# Designing a minibinder against a phage tail chaperone

The target was a phage tail tape measure protein chaperone from Bacillaceae, possibly a single domain of it. The binding site was mostly helical, mixing hydrophobic side chains with polar and charged ones. All structures and binding outcomes here were computed, and none came from an assay.

Target sequence: MLKIELYNPELDKVETFTEGFVSARALRRVIEFGVKQETEVMNELEQLDELVALVASLFRSEKVNFDTIYDGIASDKIAEVLSGILQDVLGGEAKKKKSQMELAKVTE

The starting binder, 75 residues long: NRRERRRRIRLILEFMEHLDGPMRRFFRFFVRLHARLQRRRGPSAEEREDSLYEFLQSMVDRNEESFEEFLEREQ

Modelled complex:
């Protein structure tokens, strides 16, 4: 399950959005982003723009998009917030494997 | 203390270089992005180090089992 918290200036409060299903296509996009940023010459703004667009694509809510991510996350927190989301996509397989092992122990 | 914090920073950075390709690429990217954002109108060197430590720890927390295995090997 993915989660992002975005400051909404109209409401002057932080809104929370979740994505319960992380598809294999989402995993593929995250891996492709990592390969792209190592193999292509991009400046820091281009890299950040692509990261933000990638994260926006992980959520189905129209309220999570390129603009709301840039407007809703403090500039000194954006790397931490976005890295956590991408790590959840990449690390979700390890957690699923561990949970399956725990379930197997219970059903023996 | 600050010596132990610096040692742990180095250990986490070494751990990142032993991860599989996708995760290693992401750690490299985010460490660079974090450092860039910290240097804009720079907090003190101490504040930057503390911020880096907290950031690296948050990344390792999602990979605890692998990090513990790395620590056992690297003594």
């Amino acid at each position: 399950m993915l989660k992002i918290e975005l400051y909404n200036p109209e409401l002057d409060k932080v809104e929370t959005f979740t994505e319960g299903f992380v598809s294999a296509r989402a995993l593929r996009r995250v891996i492709e982003f990592g390969v792209k940023q190592e193999t292509e010459v991009m400046n820091e703004l281009e890299q950040l723009d692509e990261l933000v667009a990638l994260v926006a694509s992980l959520f189905r809510s129209e309220k999570v998009n390129f603009d709301t991510i840039y407007d809703g996350i403090a500039s000194d927190k954006i790397a931490e917030v976005l890295s956590g989301i991408l790590q959840d996509v990449l690390g979700g397989e390890a957690k699923k494997k561990k949970s399956q092992m725990e379930l197997a122990k219970v059903t023996e | 203390n600050r010596r132990e914090r610096r040692r742990r920073i180095r250990l986490i950075l070494e751990f990142m270089e032993h991860l599989d390709g996708p995760m290693r690429r992401f750690f490299r990217f985010f460490v660079r992005l974090h450092a860039r954002l910290q240097r804009r109108r720079g907090p003190s060197a101490e504040e930057r180090e503390d911020s880096l430590y907290e950031f690296l720890q948050s990344m390792v927390d999602r990979n605890e089992e692998s990090f513990e295995e790395f620590l056992e090997r690297e003594q």

Each design was made from the template, the best binder so far, and compared with it. Replacements always refer to the binder.

## The hydrophobic centre and its surroundings

After E4R, F26I and E64S, the binder was predicted to bind much more tightly. In its second helix, Ile26 kept the old phenylalanine's contacts with the target's Val30, Phe33, Leu86 and Leu90, but not Gly34, while nearby Pro22 gained Leu90. Positions 4 and 64 had no steady contact before or after. A smaller hydrophobic side chain may have fitted better, though no replacement was tested alone. This became the template.

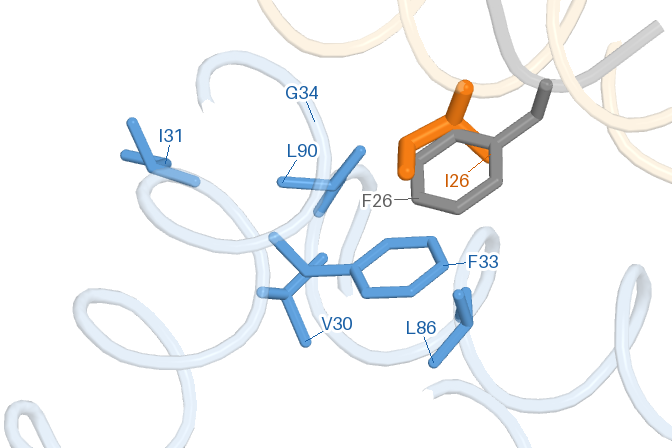
F26I, with the old side chain gray, the new one orange, and target residues including Val30, Phe33, Leu86 and Leu90 blue. The close-ups each come from a single predicted structure, whose polar contacts are dashed; the text goes by what most predictions agree on, which may be fewer bonds.

When the binder carried E68D, its predicted affinity held steady. Neither acid at this fourth-helix position had a lasting contact with the target, so shortening the side chain probably mattered little. The template stayed.

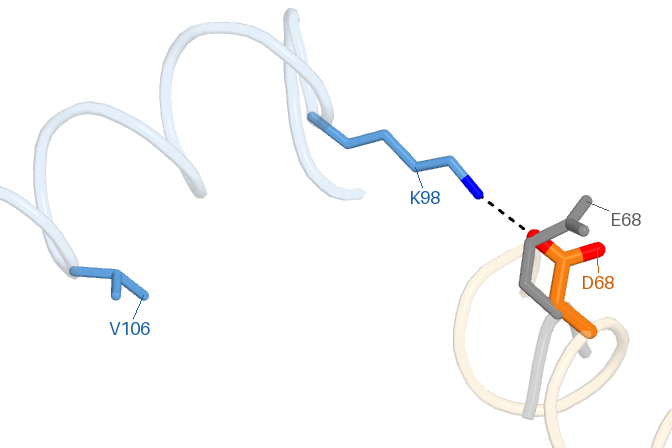
E68D with the target's Lys98 and Val106.

With F30Y and E68K applied, predicted binding went down sharply. The binder's Phe30, in the second helix, had nestled among the target's Leu51, Ala79, Leu82, Ser83 and Leu86. Tyrosine lost the leucines and lay against Ala79, Glu80 and Ser83. Position 68 still made no steady contact, so the likelier cause was a hydroxyl unsuited to an oily pocket.

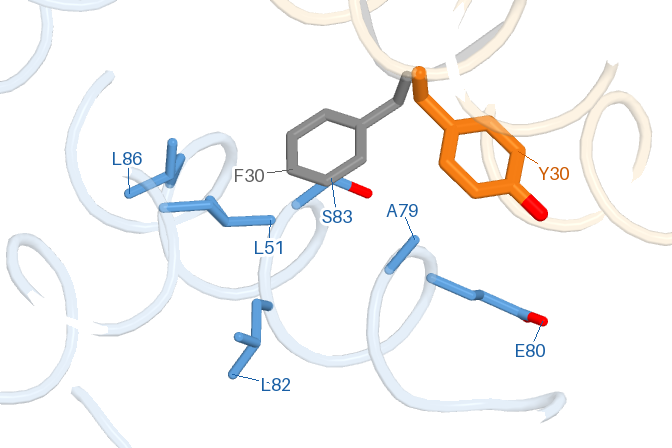
F30Y with the target's Leu51, Ala79, Glu80, Leu82, Ser83 and Leu86.

## The target's terminal helix

Incorporating Q57M boosted predicted affinity. The glutamine, in the binder's third helix, had no stable partner, whereas methionine reached the target's Ser99, Gln100 and Leu103. The binder's Arg8 also gained contact with Ala104 and a hydrogen bond to Thr107. A flexible, nonpolar side chain plausibly helped this target helix settle against the binder. Met57 joined the template.

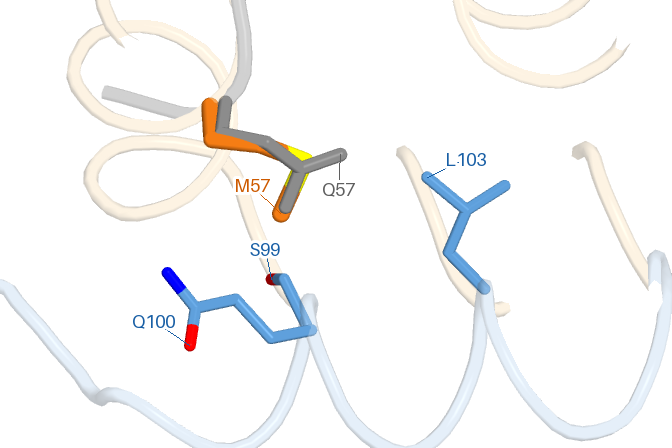
Q57M with the target's Ser99, Gln100 and Leu103.

## Along the binder's second helix

The predicted consequence of R25F was greatly weakened binding. Like the arginine, phenylalanine lay against the target's Gly34, Val35 and Glu38, and it added a backbone hydrogen bond to Gln37. However, the binder's Ile26 lost Val30. A positive charge may have suited the neighbourhood of Glu38 better than a rigid ring, although the contacts explained little of so large a drop.

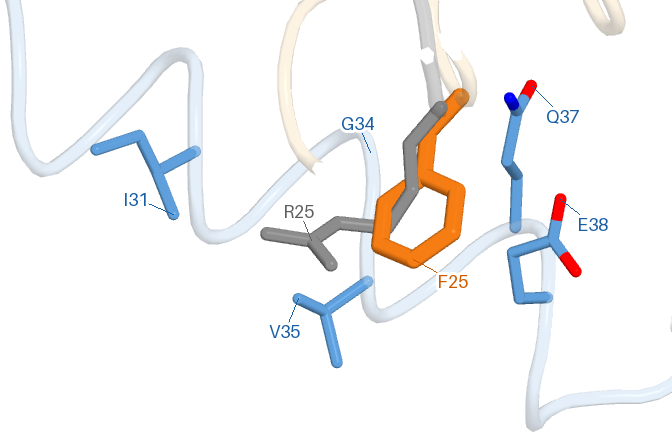
R25F with the target's Gly34, Val35, Gln37 and Glu38.

With F29M in place, the binder underperformed the template in the prediction. Its Phe29 had spanned the target's Phe33, Gln37, Gln47 and Leu51, while methionine retained only Phe33 and Gln37. The broad ring apparently filled this space better than a narrow chain, and new contacts from the binder's Arg36 did not compensate.

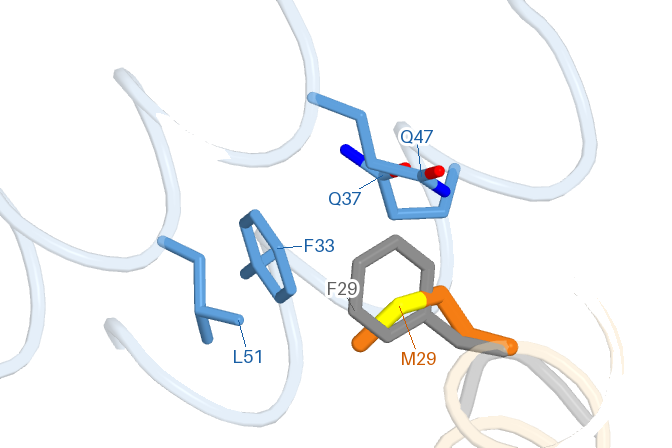
F29M with the target's Phe33, Gln37, Gln47 and Leu51.

## Around the target's Gln87 and the rim

After R62H and E65D, the binder was predicted to bind more tightly. His62, in the third helix, stayed against the target's Gly84 and Gln87, giving up arginine's salt bridge to Asp88 and hydrogen bond to Gly84. Asp65, in the fourth helix, gained a salt bridge to the target's Lys95 while remaining near the like-charged Glu93. That new pairing may have helped, but the credit could not be divided. Both replacements were carried forward.

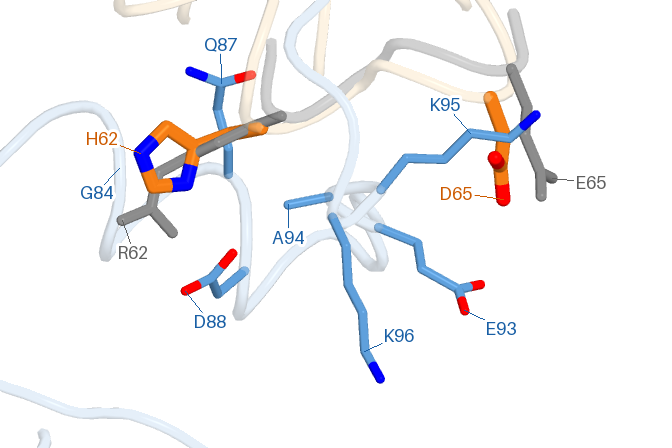
R62H and E65D with the target's Gly84, Gln87, Asp88, Glu93 and Lys95.

When the binder carried P22A, L37I and M59Q, its predicted affinity fell steeply. Ala22 lost proline's contact with the target's Ile31, and Ile37 left Glu44 to graze Ser75, Ile78 and Ala79. Gln59 formed hydrogen bonds to Ser83 and Gln87, where methionine had leaned on Ser83 and bonded to Gln87 through its backbone. The polar contacts perhaps failed to repay the lost packing.

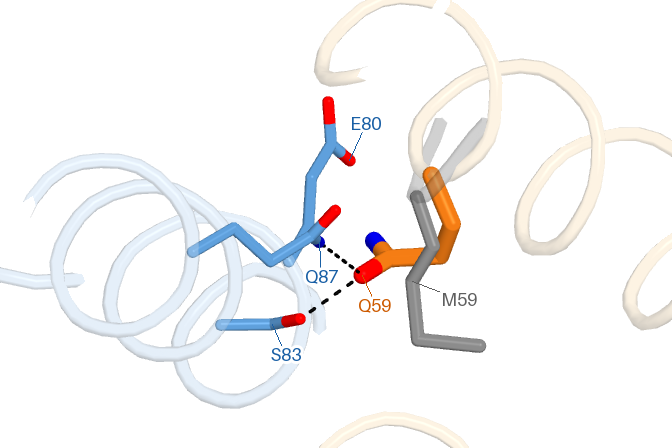
M59Q with the target's Glu80, Ser83 and Gln87.

With R7K and L37V applied, predicted binding went down. Lys7, in the first helix, touched the target's Thr107 as arginine had. Val37, like isoleucine before it, lost Glu44, and it only brushed Ser75. Leucine's reach may have mattered, and side chains that branch close to the backbone also suit helices less well. Position 37 was never changed alone, however.

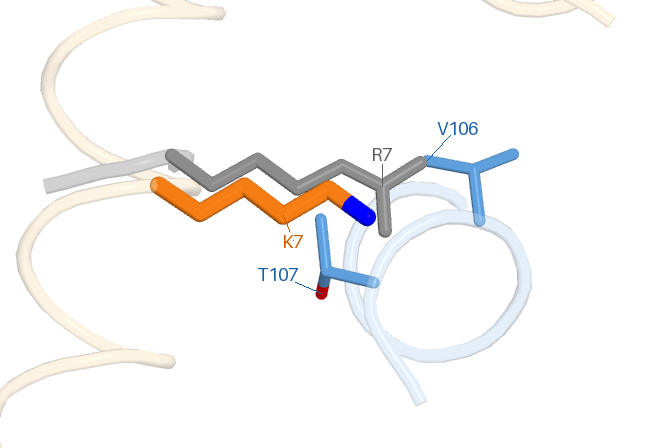
R7K with the target's Val106 and Thr107.

Incorporating N63P and Q75D greatly reduced predicted affinity. The binder's Asn63, in a loop, had hydrogen-bonded to the target's Gln87, which proline's side chain could not do. Asp75, at the binder's tip, lost glutamine's contact with Val106. The binder also shifted, and its Arg8 let go of the target's terminal helix. Either replacement could have been responsible.

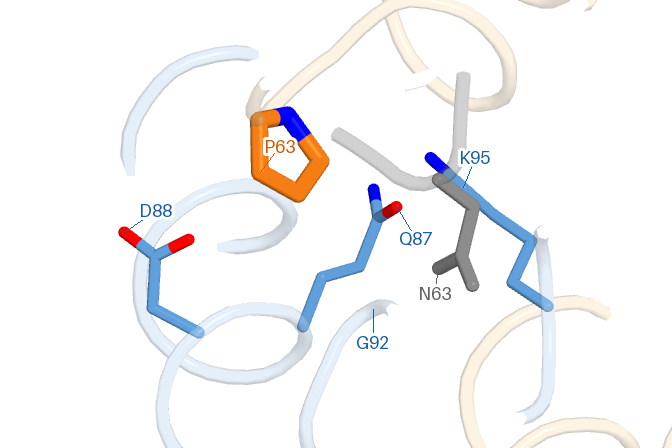
N63P with the target's Gln87, Asp88, Gly92 and Lys95, the old binder overlaid on the new pose.

The predicted consequence of F55Y and V60F was much weaker binding. In the third helix, Tyr55 kept phenylalanine's contacts with the target's Ala79 and Glu80, while Phe60 lost valine's faint touch on Ser99. Farther away, the binder's Arg8, Leu11 and Pro22 lost contacts. The extra bulk may have disturbed the binder's helices, but the local contacts gave no clear explanation.

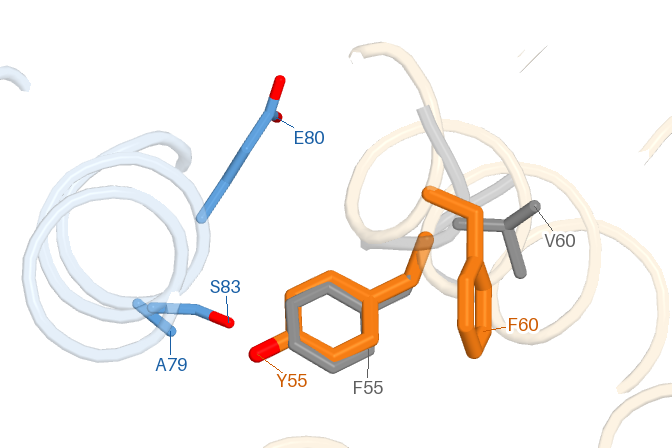
F55Y and V60F with the target's Ala79, Glu80 and Ser83, the old binder overlaid on the new pose.

## The central patch and its borders

With R4F, R28N and L33T in place, the binder was predicted to fall far short of the template. Neutral Asn28 could not keep arginine's salt bridge to the target's Glu38. Thr33 lost leucine's light contacts with Leu48, Leu51 and Ala79, and Phe4 lost a marginal one with Thr107. The pose moved as well, so the damage may have had several sources.

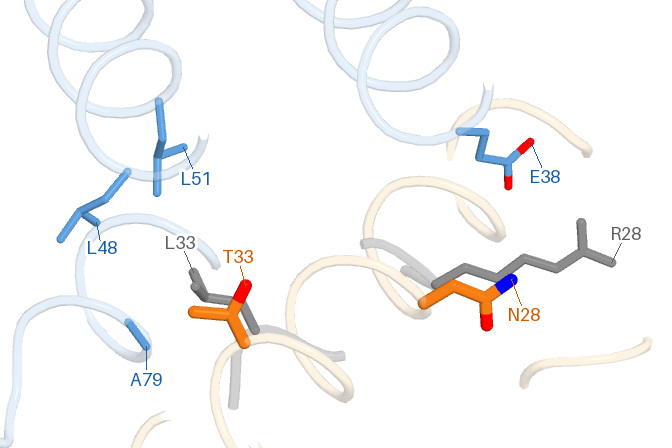
L33T and R28N with the target's Glu38, Leu48, Leu51 and Ala79.

After M23T, the binder was expected to bind far more loosely. Its Met23, in the second helix, had rested on the target's Gln87 and Leu90, whereas threonine scarcely reached Leu90. The neighbouring Pro22 lost that leucine too. This lone replacement suggested that the spot needed a long, nonpolar side chain.

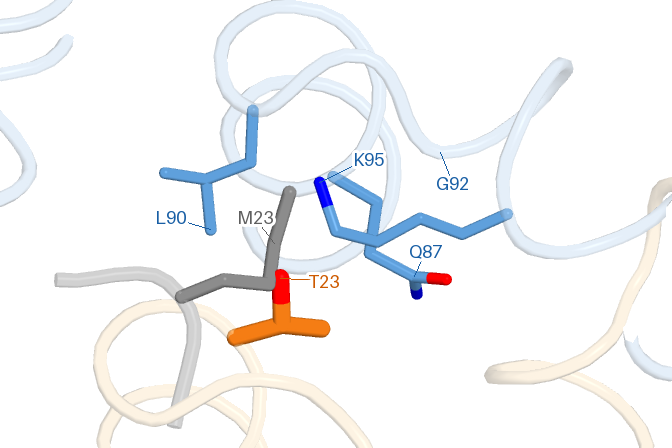
M23T with the target's Gln87, Leu90, Gly92 and Lys95.

When the binder carried I26Y, R36Y and H62N, its predicted affinity plunged. No reliable placement emerged, so the new contacts were unknown. The replacements removed Ile26 from the hydrophobic centre, Arg36 from the target's Glu44 and Gln47, and His62 from Gly84 and Gln87. A large, polar-tipped ring at position 26 was a plausible problem, though an unproven one.

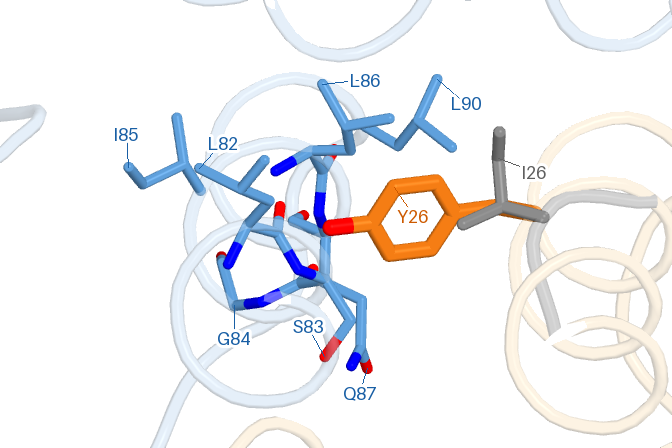
I26Y with target residues including Leu86, Gln87 and Leu90, the variant overlaid on the earlier design's pose.

With V60N and N63H applied, predicted binding went down. His63 preserved the hydrogen bond to the target's Gln87, but Asn60 lost valine's slight contact with Ser99. The binder's Arg8 released Leu103, Ala104 and Thr107, which may have outweighed new hydrogen bonds to Glu80 and Glu93.

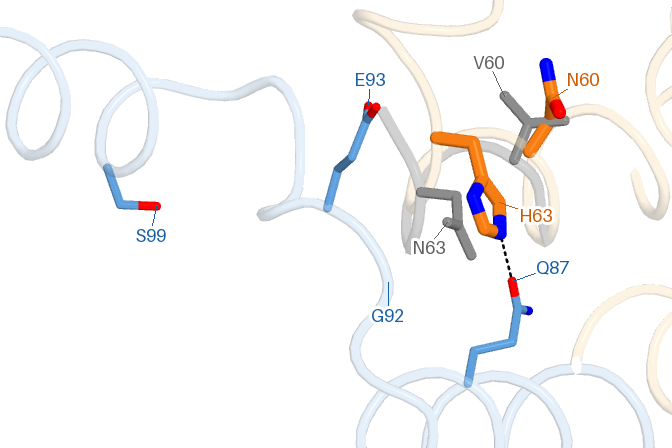
N63H and V60N with the target's Gln87, Gly92, Glu93 and Ser99.

Incorporating F30H cut predicted affinity severely. Histidine still met the target's Leu51, Ser83 and Leu86, but lost Ala79 and Leu82. Together with the tyrosine design, this suggested that the pocket preferred a wholly nonpolar ring.

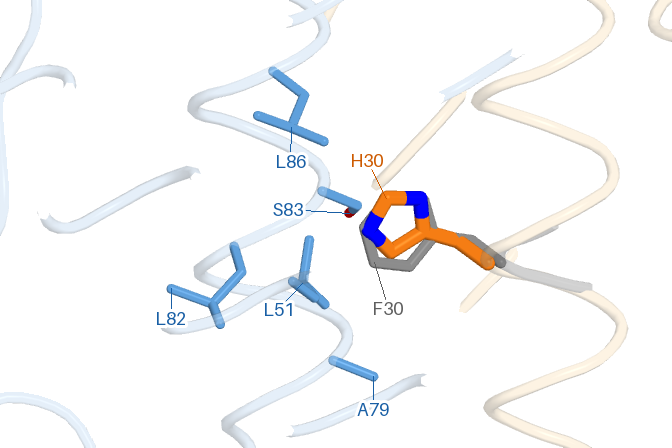
F30H with the target's Leu51, Ala79, Leu82, Ser83 and Leu86.

## What this target wants from a binder

The best design combined E4R, F26I, Q57M, R62H, E64S and E65D. It was predicted to bind far better than the starting binder, with a confidently modelled interface.

Final sequence: NRRRRRRRIRLILEFMEHLDGPMRRIFRFFVRLHARLQRRRGPSAEEREDSLYEFLMSMVDHNSDSFEEFLEREQ

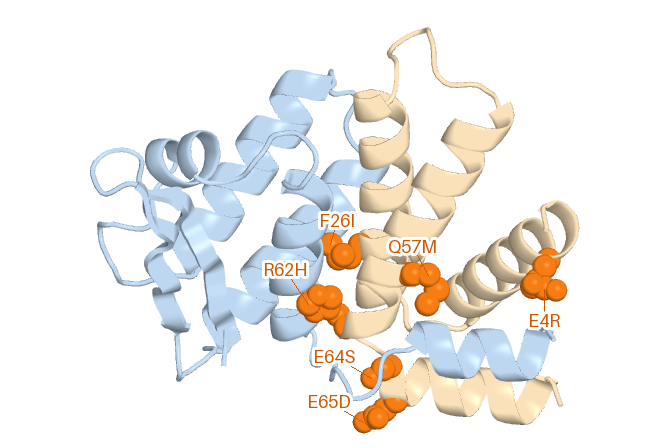
The final complex, with the target pale blue, the binder pale orange and the side chains that differ from the start as orange spheres.

The predictions favored a hydrophobic face on the binder's second helix: a long methionine at 23, broad phenylalanine rings at 29 and 30 and, less certainly, a compact isoleucine at 26. Together these covered the target's Val30, Phe33, Leu51, Leu82, Leu86 and Leu90. They also favored methionine at binder position 57 against the target's terminal helix, with Arg8 alongside it.

At the rim, the models preferred the binder's Arg25 near the target's Glu38, and the combination of His62 and Asp65 facing Gln87 and Lys95. The binder's Arg28, Leu37 and Asn63 looked worth keeping, although they were only changed alongside other residues. The clearest things to avoid, according to the predictions, were polar rings at 30, a short polar side chain at 23, phenylalanine at 25 and a narrower side chain at 29.